Designing a minibinder against a lipocalin-like protein

The target is a lipocalin-like domain-containing protein from Bacteroidota.

Target sequence: MIRQIQFILLSISFFAITSCADSGPYEDENLDPDLIGEWQEQTTDDRREVITFDSEGRSAFFYLNVVTGVIEGQYQPMEWYTINNYLHQISQSAGVFVSEYDVTDSILTLDSGTPIAFIKQ

Starting binder sequence: LKIKKNGDNEFTAEGYLIKLTYLPEENAWLVEIFSPDGDLEDEFSVTDDFDEDDLEFALEYVIKRL

Structure prediction before any mutation:
């Protein structure tokens, strides 16, 4: 239909104009599969930080006493995603945390000023 | 792990009874996990921005270790 072709051409102009006006390169939000799982702070202390990531963009942070098996402090649910080598964790109560991350040989390193190492469980 | 809502602030998961109590001085929820026999098996606090999906996620971690 000629009307469909003209609407498509207007839509093409709309898409081209909108894409050029709205876009430069976007860095995509991802759920890096290397992060999925449970990570425990690499320390000799009994009370350790734990971070979990699932495949649906949910994360949690808490302290675990590894001798008693008890969660200490407050369990903090968060959302997560990655952009390149940066981890974003979002808490509605505590705000947004951005860390540079590296996963090598089941060791996660998070750096937002002072690097902290975690071992995959 | 799937939770079943029994009422306000009460759930069942894997045969355990789960009770939530808001702690206004801490701005947190106390989560108590009871055995089918009524014994308190574990408890922990959660920040106040937590929802039912967060509860399922936390209980998966905790109950798996009971």

All structures and effects on binding here are computed estimates, and none has been tested by experiment.

What happens when the binder takes D to T at position 48 and Y to A at position 61? D48, in a loop, grazes target S93, while Y61, on the helix, hydrogen-bonds to target E38 and packs against E38, F62 and I71. The modelled interface deteriorates sharply, leaving no reliable pose. Losing the large ring is a likely cause, though the two changes are not separated.

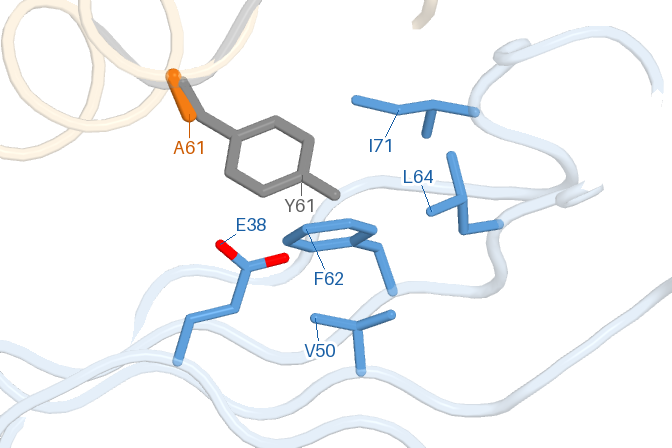
Y to A at position 61, overlaid on the earlier pose near target E38, F62 and I71, with the old side chain gray, the new one orange and target residues blue. Throughout, dashed lines are the polar contacts of just the one model drawn; the description keeps to bonds found in a majority of the models.

How does the helix respond to D to I at position 54, A to L at 58 and V to I at 62? The original residues touch target P77, Y75 and, faintly, I71, respectively. The predicted effect is strongly negative. The model cannot place this mutant with confidence, perhaps because leucine needs more room than Y75 leaves.

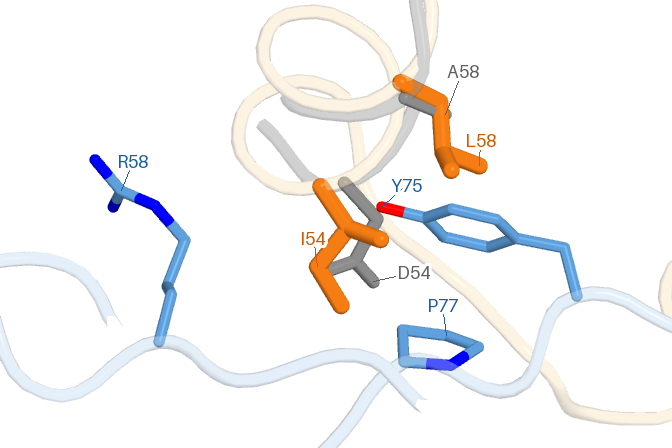
D to I at 54 and A to L at 58, overlaid on the earlier pose near target R58, Y75 and P77.

What about D to E at position 54 with Y to I at 61? Binder D54 rests on target P77, and Y61 reaches target E38, F62 and I71. This mutant is less likely to bind, by the model, and its placement is uncertain. Isoleucine may be a poor substitute for a broad ring, but the longer acid could also contribute.

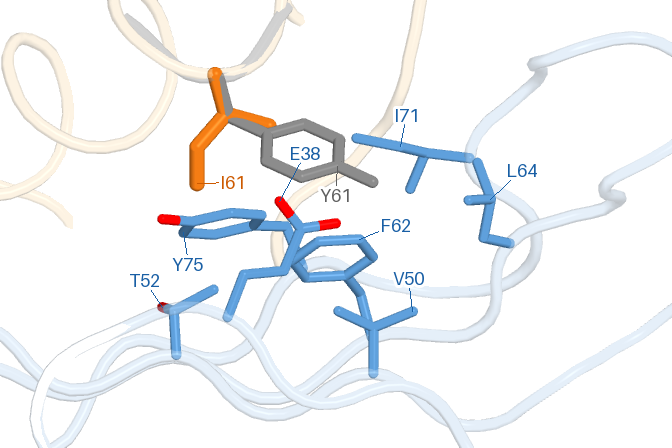
Y to I at 61, overlaid on the earlier pose near target E38, F62 and I71.

What does R to K at position 65 do alone? Binder R65 forms a salt bridge with target E38. The change is predicted to impair binding, and no dependable pose emerges. Lysine keeps the charge, so arginine's reach and its forked hydrogen-bonding tip probably matter too.

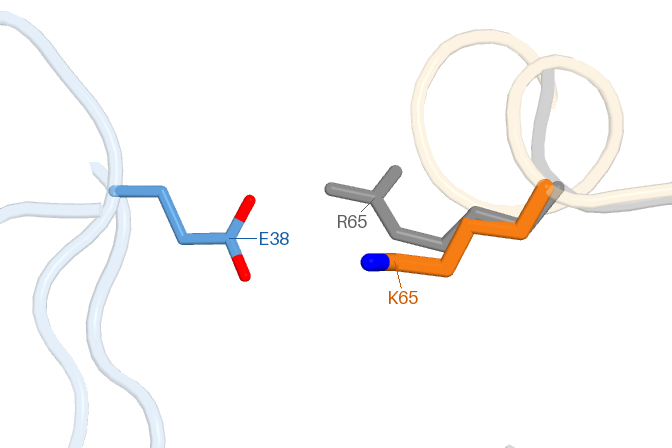
R to K at 65, with target E38.

How do F to W at position 44, F to L at 50 and F to Y at 57 fare together? Binder F44 packs against target I71 and Y75, F50 brushes P77, and F57 covers target T52, D54, S59 and A60. The combination is predicted to be very harmful. With no trustworthy pose, the contacts cannot show which change is responsible.

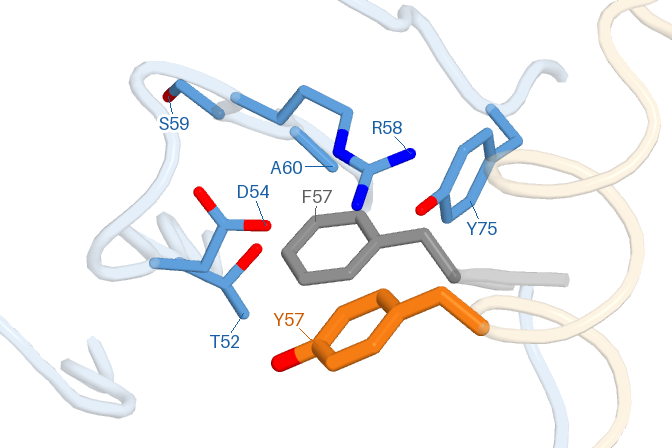
F to Y at 57, near target T52, D54, S59 and A60.

What follows from R to Y at position 65? The original arginine pairs with target E38. The modelled interface deteriorates greatly, and the binder finds no convincing position. Tyrosine cannot form a salt bridge, which may explain why it does even worse than lysine.

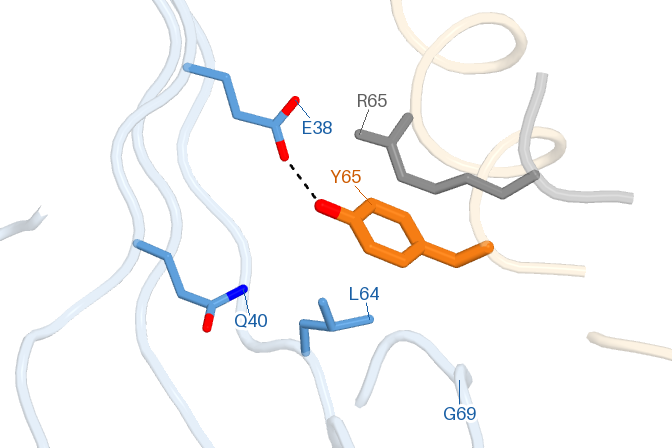
R to Y at 65, near target E38, Q40, L64 and G69.

What comes of F to L at position 57, A to D at 58 and R to Q at 65? Binder F57 covers the patch around target T52 and S59, A58 meets Y75, and R65 pairs with E38. The predicted effect is heavily negative, with the pose unresolved. Removing the salt bridge and pressing an acid against an aromatic ring are both plausible costs.

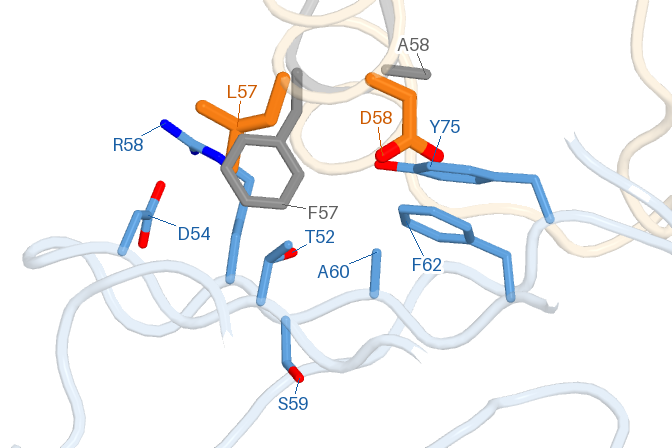
F to L at 57 and A to D at 58, overlaid on the earlier pose near target T52, S59 and Y75.

How does a mutant with F to Y at position 50, F to T at 57 and Y to T at 61 behave? Binder F50 lightly touches target P77, while F57 and Y61 span the surface from target T52 and S59 to F62 and I71. It is far less likely to bind, by the model, and has no credible placement. Two small threonines probably leave much of that surface uncovered.

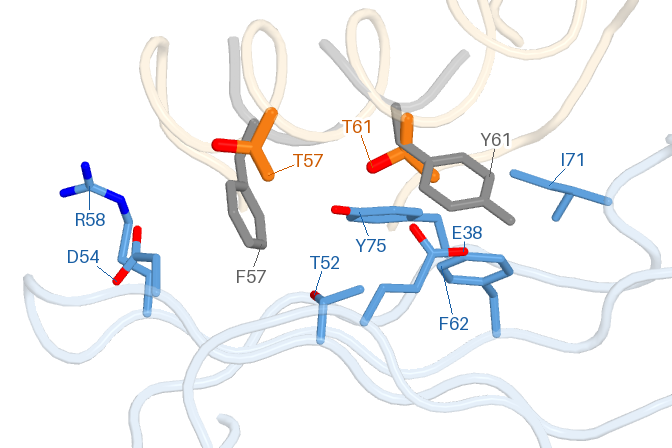
Y to T at 61 and F to T at 57, near target E38, T52, F62 and I71.

What is the effect of F to M at position 57 alone? The binder's ring lies on target T52, D54, S59 and A60. The change is predicted to improve binding, and this mutant replaces the starting design as the incumbent, the best so far. M57 packs against target R58 instead, and binder Y61 loses its contact with I71. A flexible chain may suit this largely polar patch, though the contacts alone do not explain the gain.

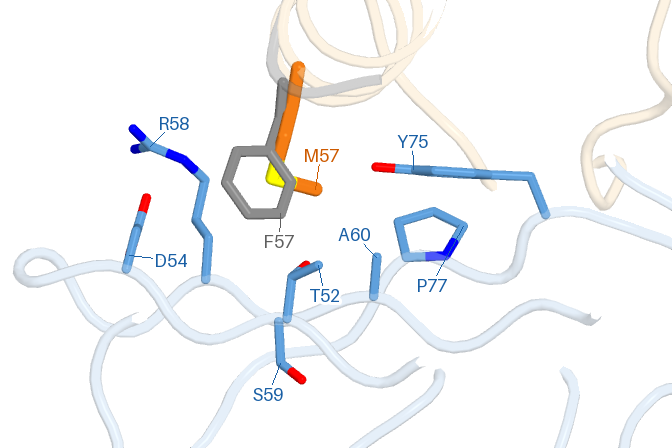
F to M at 57, near target T52, D54, R58 and S59.

With M57 in place, what do D to G at position 53 and Y to F at 61 bring? Binder D53 has no lasting target contact, while Y61 hydrogen-bonds to target E38 and packs against E38 and F62. The modelled interface improves greatly, and both changes pass into the incumbent. The pose shifts, with binder F61 packing against target E38, F62, L64 and I71, and G53 skimming R58. M57 gains target T52 and S59, and A58 gains a backbone hydrogen bond to Y75, while binder E26 and D49 lose contacts with Q74 and Q92. Dropping the hydroxyl may let the ring settle among nonpolar neighbors, but the glycine could share the credit.

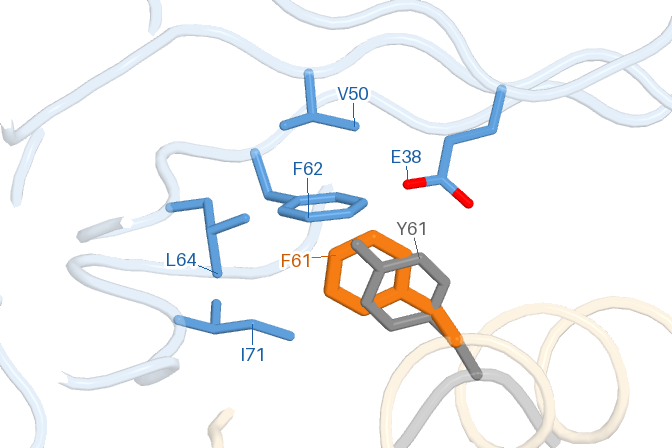
Y to F at 61, near target E38, V50, F62, L64 and I71.

What happens with A to E at position 28, D to N at 51 and R to A at 65? In the incumbent, A28 grazes target Q74, and D51 and R65 form salt bridges with target R58 and E38. The mutant is predicted to impair binding severely, and the model settles on no firm pose. Removing two charge pairs at once is a likely reason.

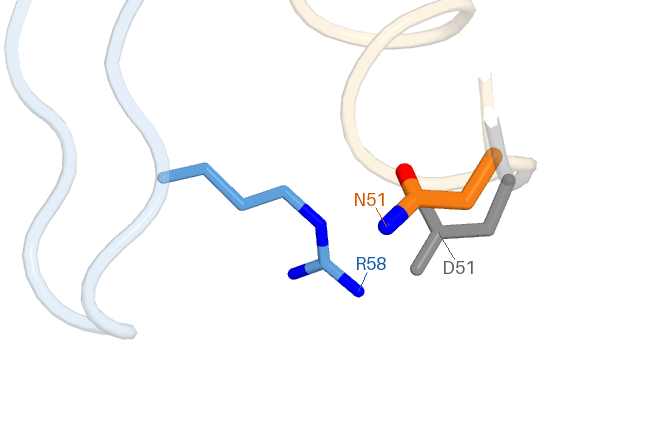
D to N at 51, overlaid on the earlier pose beside target R58.

What does F to N at position 50 do by itself? This loop residue of the binder now packs against target P77. The predicted effect is strongly negative. N50 makes only glancing contact with P77, and M57 loses target T52, although binder D49 gains contacts with Q92 and S93. The phenylalanine probably provides nonpolar support that those new contacts cannot replace.

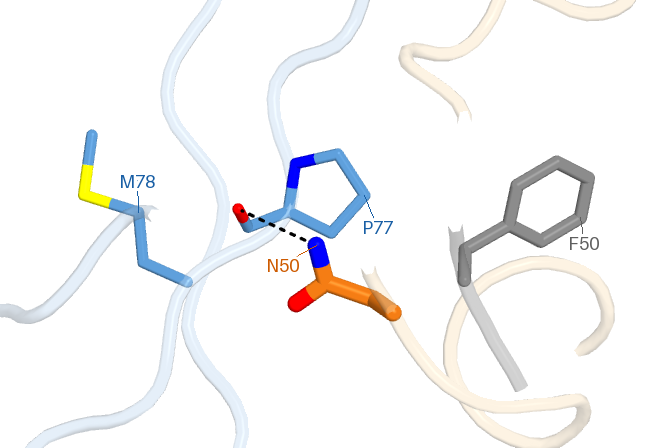
F to N at 50, near target P77 and M78.

How do F to K at position 44 and M to I at 57 play out? Binder F44 lies against target I71 and Y75, and M57 against target T52, D54, R58 and S59. The modelled interface deteriorates badly. The binder adopts another pose, where K44 hydrogen-bonds to the backbone of target V96 and I57 meets target F61, Y63, G73 and Q74. A charge probably fits the original nonpolar site of F44 poorly, and branched isoleucine may add to the problem.

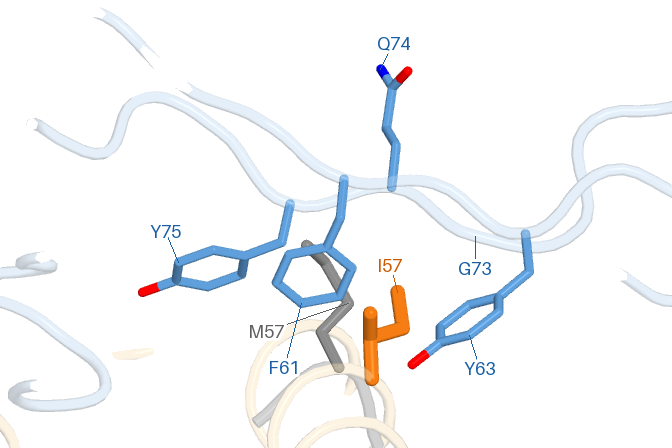
M to I at 57, with the old binder overlaid on the new pose near target F61, Y63 and Q74.

What results from S to L at position 45, V to I at 46 and E to D at 60? On the binder's strand, S45 shares a backbone hydrogen bond with target Y75 and V46 packs against Y75 and P77, while E60 on the helix makes no consistent contact. The set is predicted to be helpful and becomes the incumbent. L45 keeps the backbone bond and adds packing against target Q74, I46 retains both neighbors, and D60 stays off the target. Binder E26 and A28 also re-engage Q74. Fuller packing along the paired strands may explain the gain, though no change is tested alone.

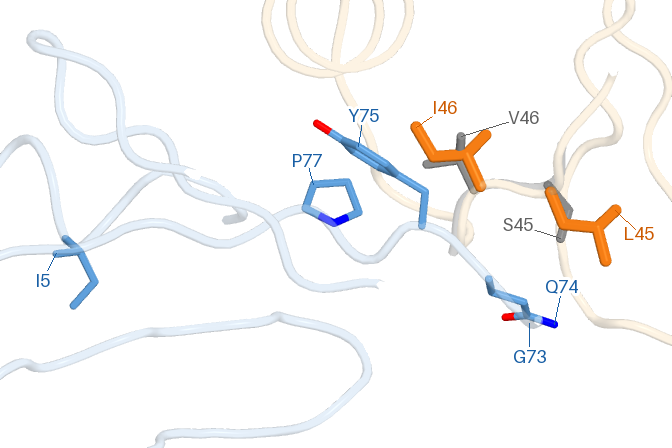
S to L at 45 and V to I at 46, near target Q74, Y75 and P77.

Where do D to Q at position 51 and F to L at 61 lead? Binder D51 pairs with target R58, and binder F61 packs against target E38, F62, L64 and I71. The mutant is much less likely to bind, by the model. The pose shifts, Q51 has no steady partner, and L61 moves to target F61 and F97. Binder D54 also loses its salt bridge with R58. The acid and the ring may each help hold the helix in register.

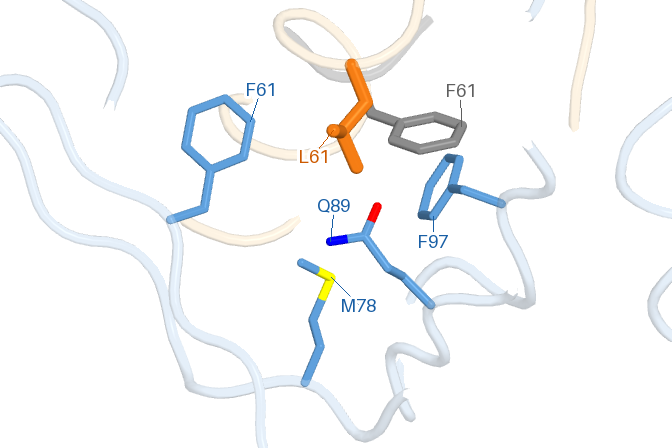
F to L at 61, with the old binder overlaid on the new pose near target F61, M78 and F97.

What about E to R at position 26 with F to K at 61? Binder E26 makes a backbone hydrogen bond to target Q74, and binder F61 sits among target E38, F62, L64 and I71. The pair is predicted to be very harmful, and no clear pose remains. Even with E38 nearby, lysine probably suits this mostly nonpolar site poorly, though the arginine may also play a part.

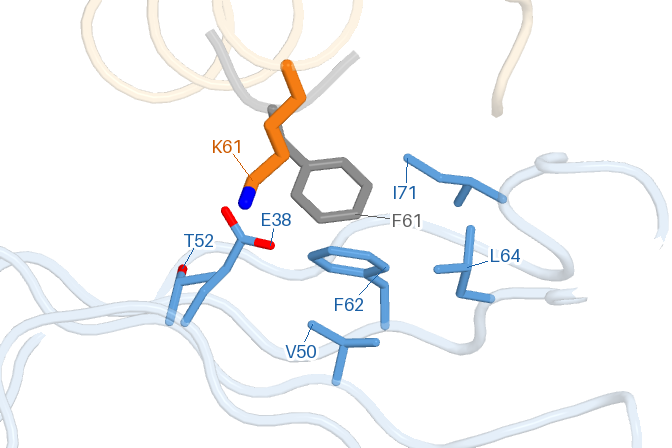
F to K at 61, overlaid on the earlier pose near target E38, F62, L64 and I71.

How does the binder respond to L to N at position 45 and A to W at 58? L45 packs against target Q74, A58 against Y75, and both make backbone hydrogen bonds to Y75. The predicted effect is large and negative. In a different pose, N45 skims target S93, A94 and G95, while W58 packs against target F61, M78, S91, A94 and F97 and hydrogen-bonds to Q76. Tryptophan may simply be too large for the original arrangement.

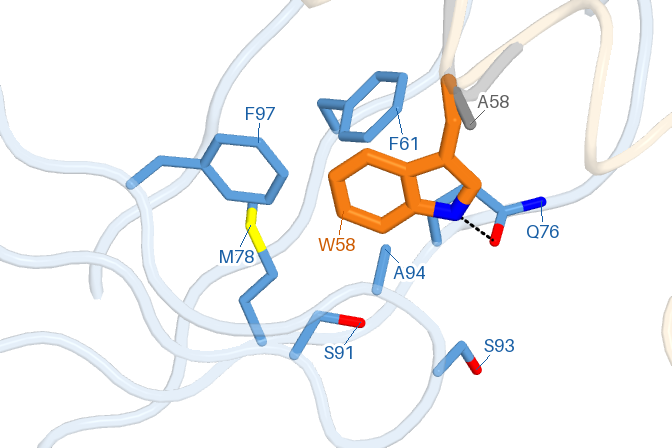
A to W at 58, with the old binder overlaid on the new pose near target F61, Q76, M78 and F97.

What comes of E to S at position 26, D to H at 54 and A to V at 58? Binder E26 and A58 make backbone hydrogen bonds to target Q74 and Y75, and binder D54 pairs with R58 and rests on P77. The modelled interface deteriorates substantially. Both backbone bonds and the salt bridge disappear, as does binder F44's packing against Y75. H54 gains hydrogen bonds to the backbone of target S59 and M78, and binder D48 to S91 and S93, but these apparently cannot make up the loss.

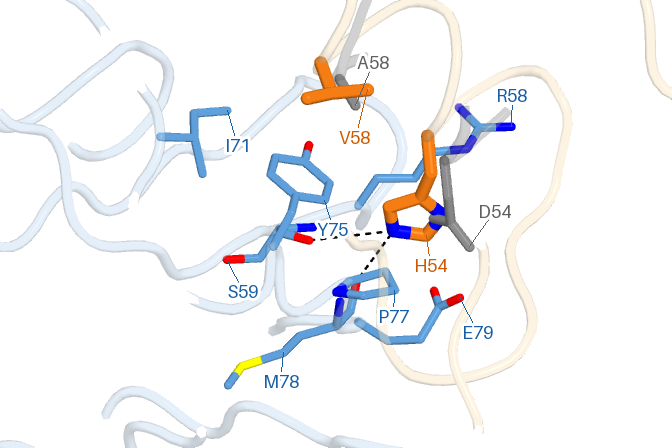
D to H at 54 and A to V at 58, near target R58, S59, Y75 and P77.

The best design overall carries L45, I46, G53, M57, D60 and F61, and is predicted to bind far better than the starting binder, with a confidently modelled interface.

Final binder sequence: LKIKKNGDNEFTAEGYLIKLTYLPEENAWLVEIFSPDGDLEDEFLITDDFDEGDLEMALDFVIKRL

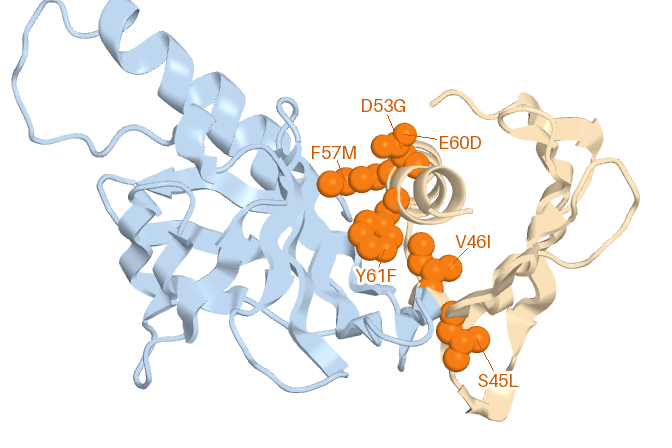
The final complex, with the target pale blue, the binder pale orange and side chains that differ from the start as orange spheres.

The predictions favor a binder strand that pairs with target Y75 through the backbone at positions 45 and 47, with nonpolar F44, L45 and I46 covering target I71, Q74, Y75 and P77. In the following loop, they favor phenylalanine over small, polar asparagine at 50. On the helix, they favor flexible methionine at 57, small alanine at 58, and an aromatic ring at 61, preferably phenylalanine, against target F62, L64 and I71. Charge pairs flank this packing, with binder D51 and D54 meeting target R58 and binder R65 meeting target E38.

The model argues against replacing R65, even with lysine. It also disfavors removing the acids at 51 and 54, enlarging 58, losing the ring at 61 or putting a charge at 44, although those lessons come from combined changes and are less certain than the ones at 50, 57 and 65.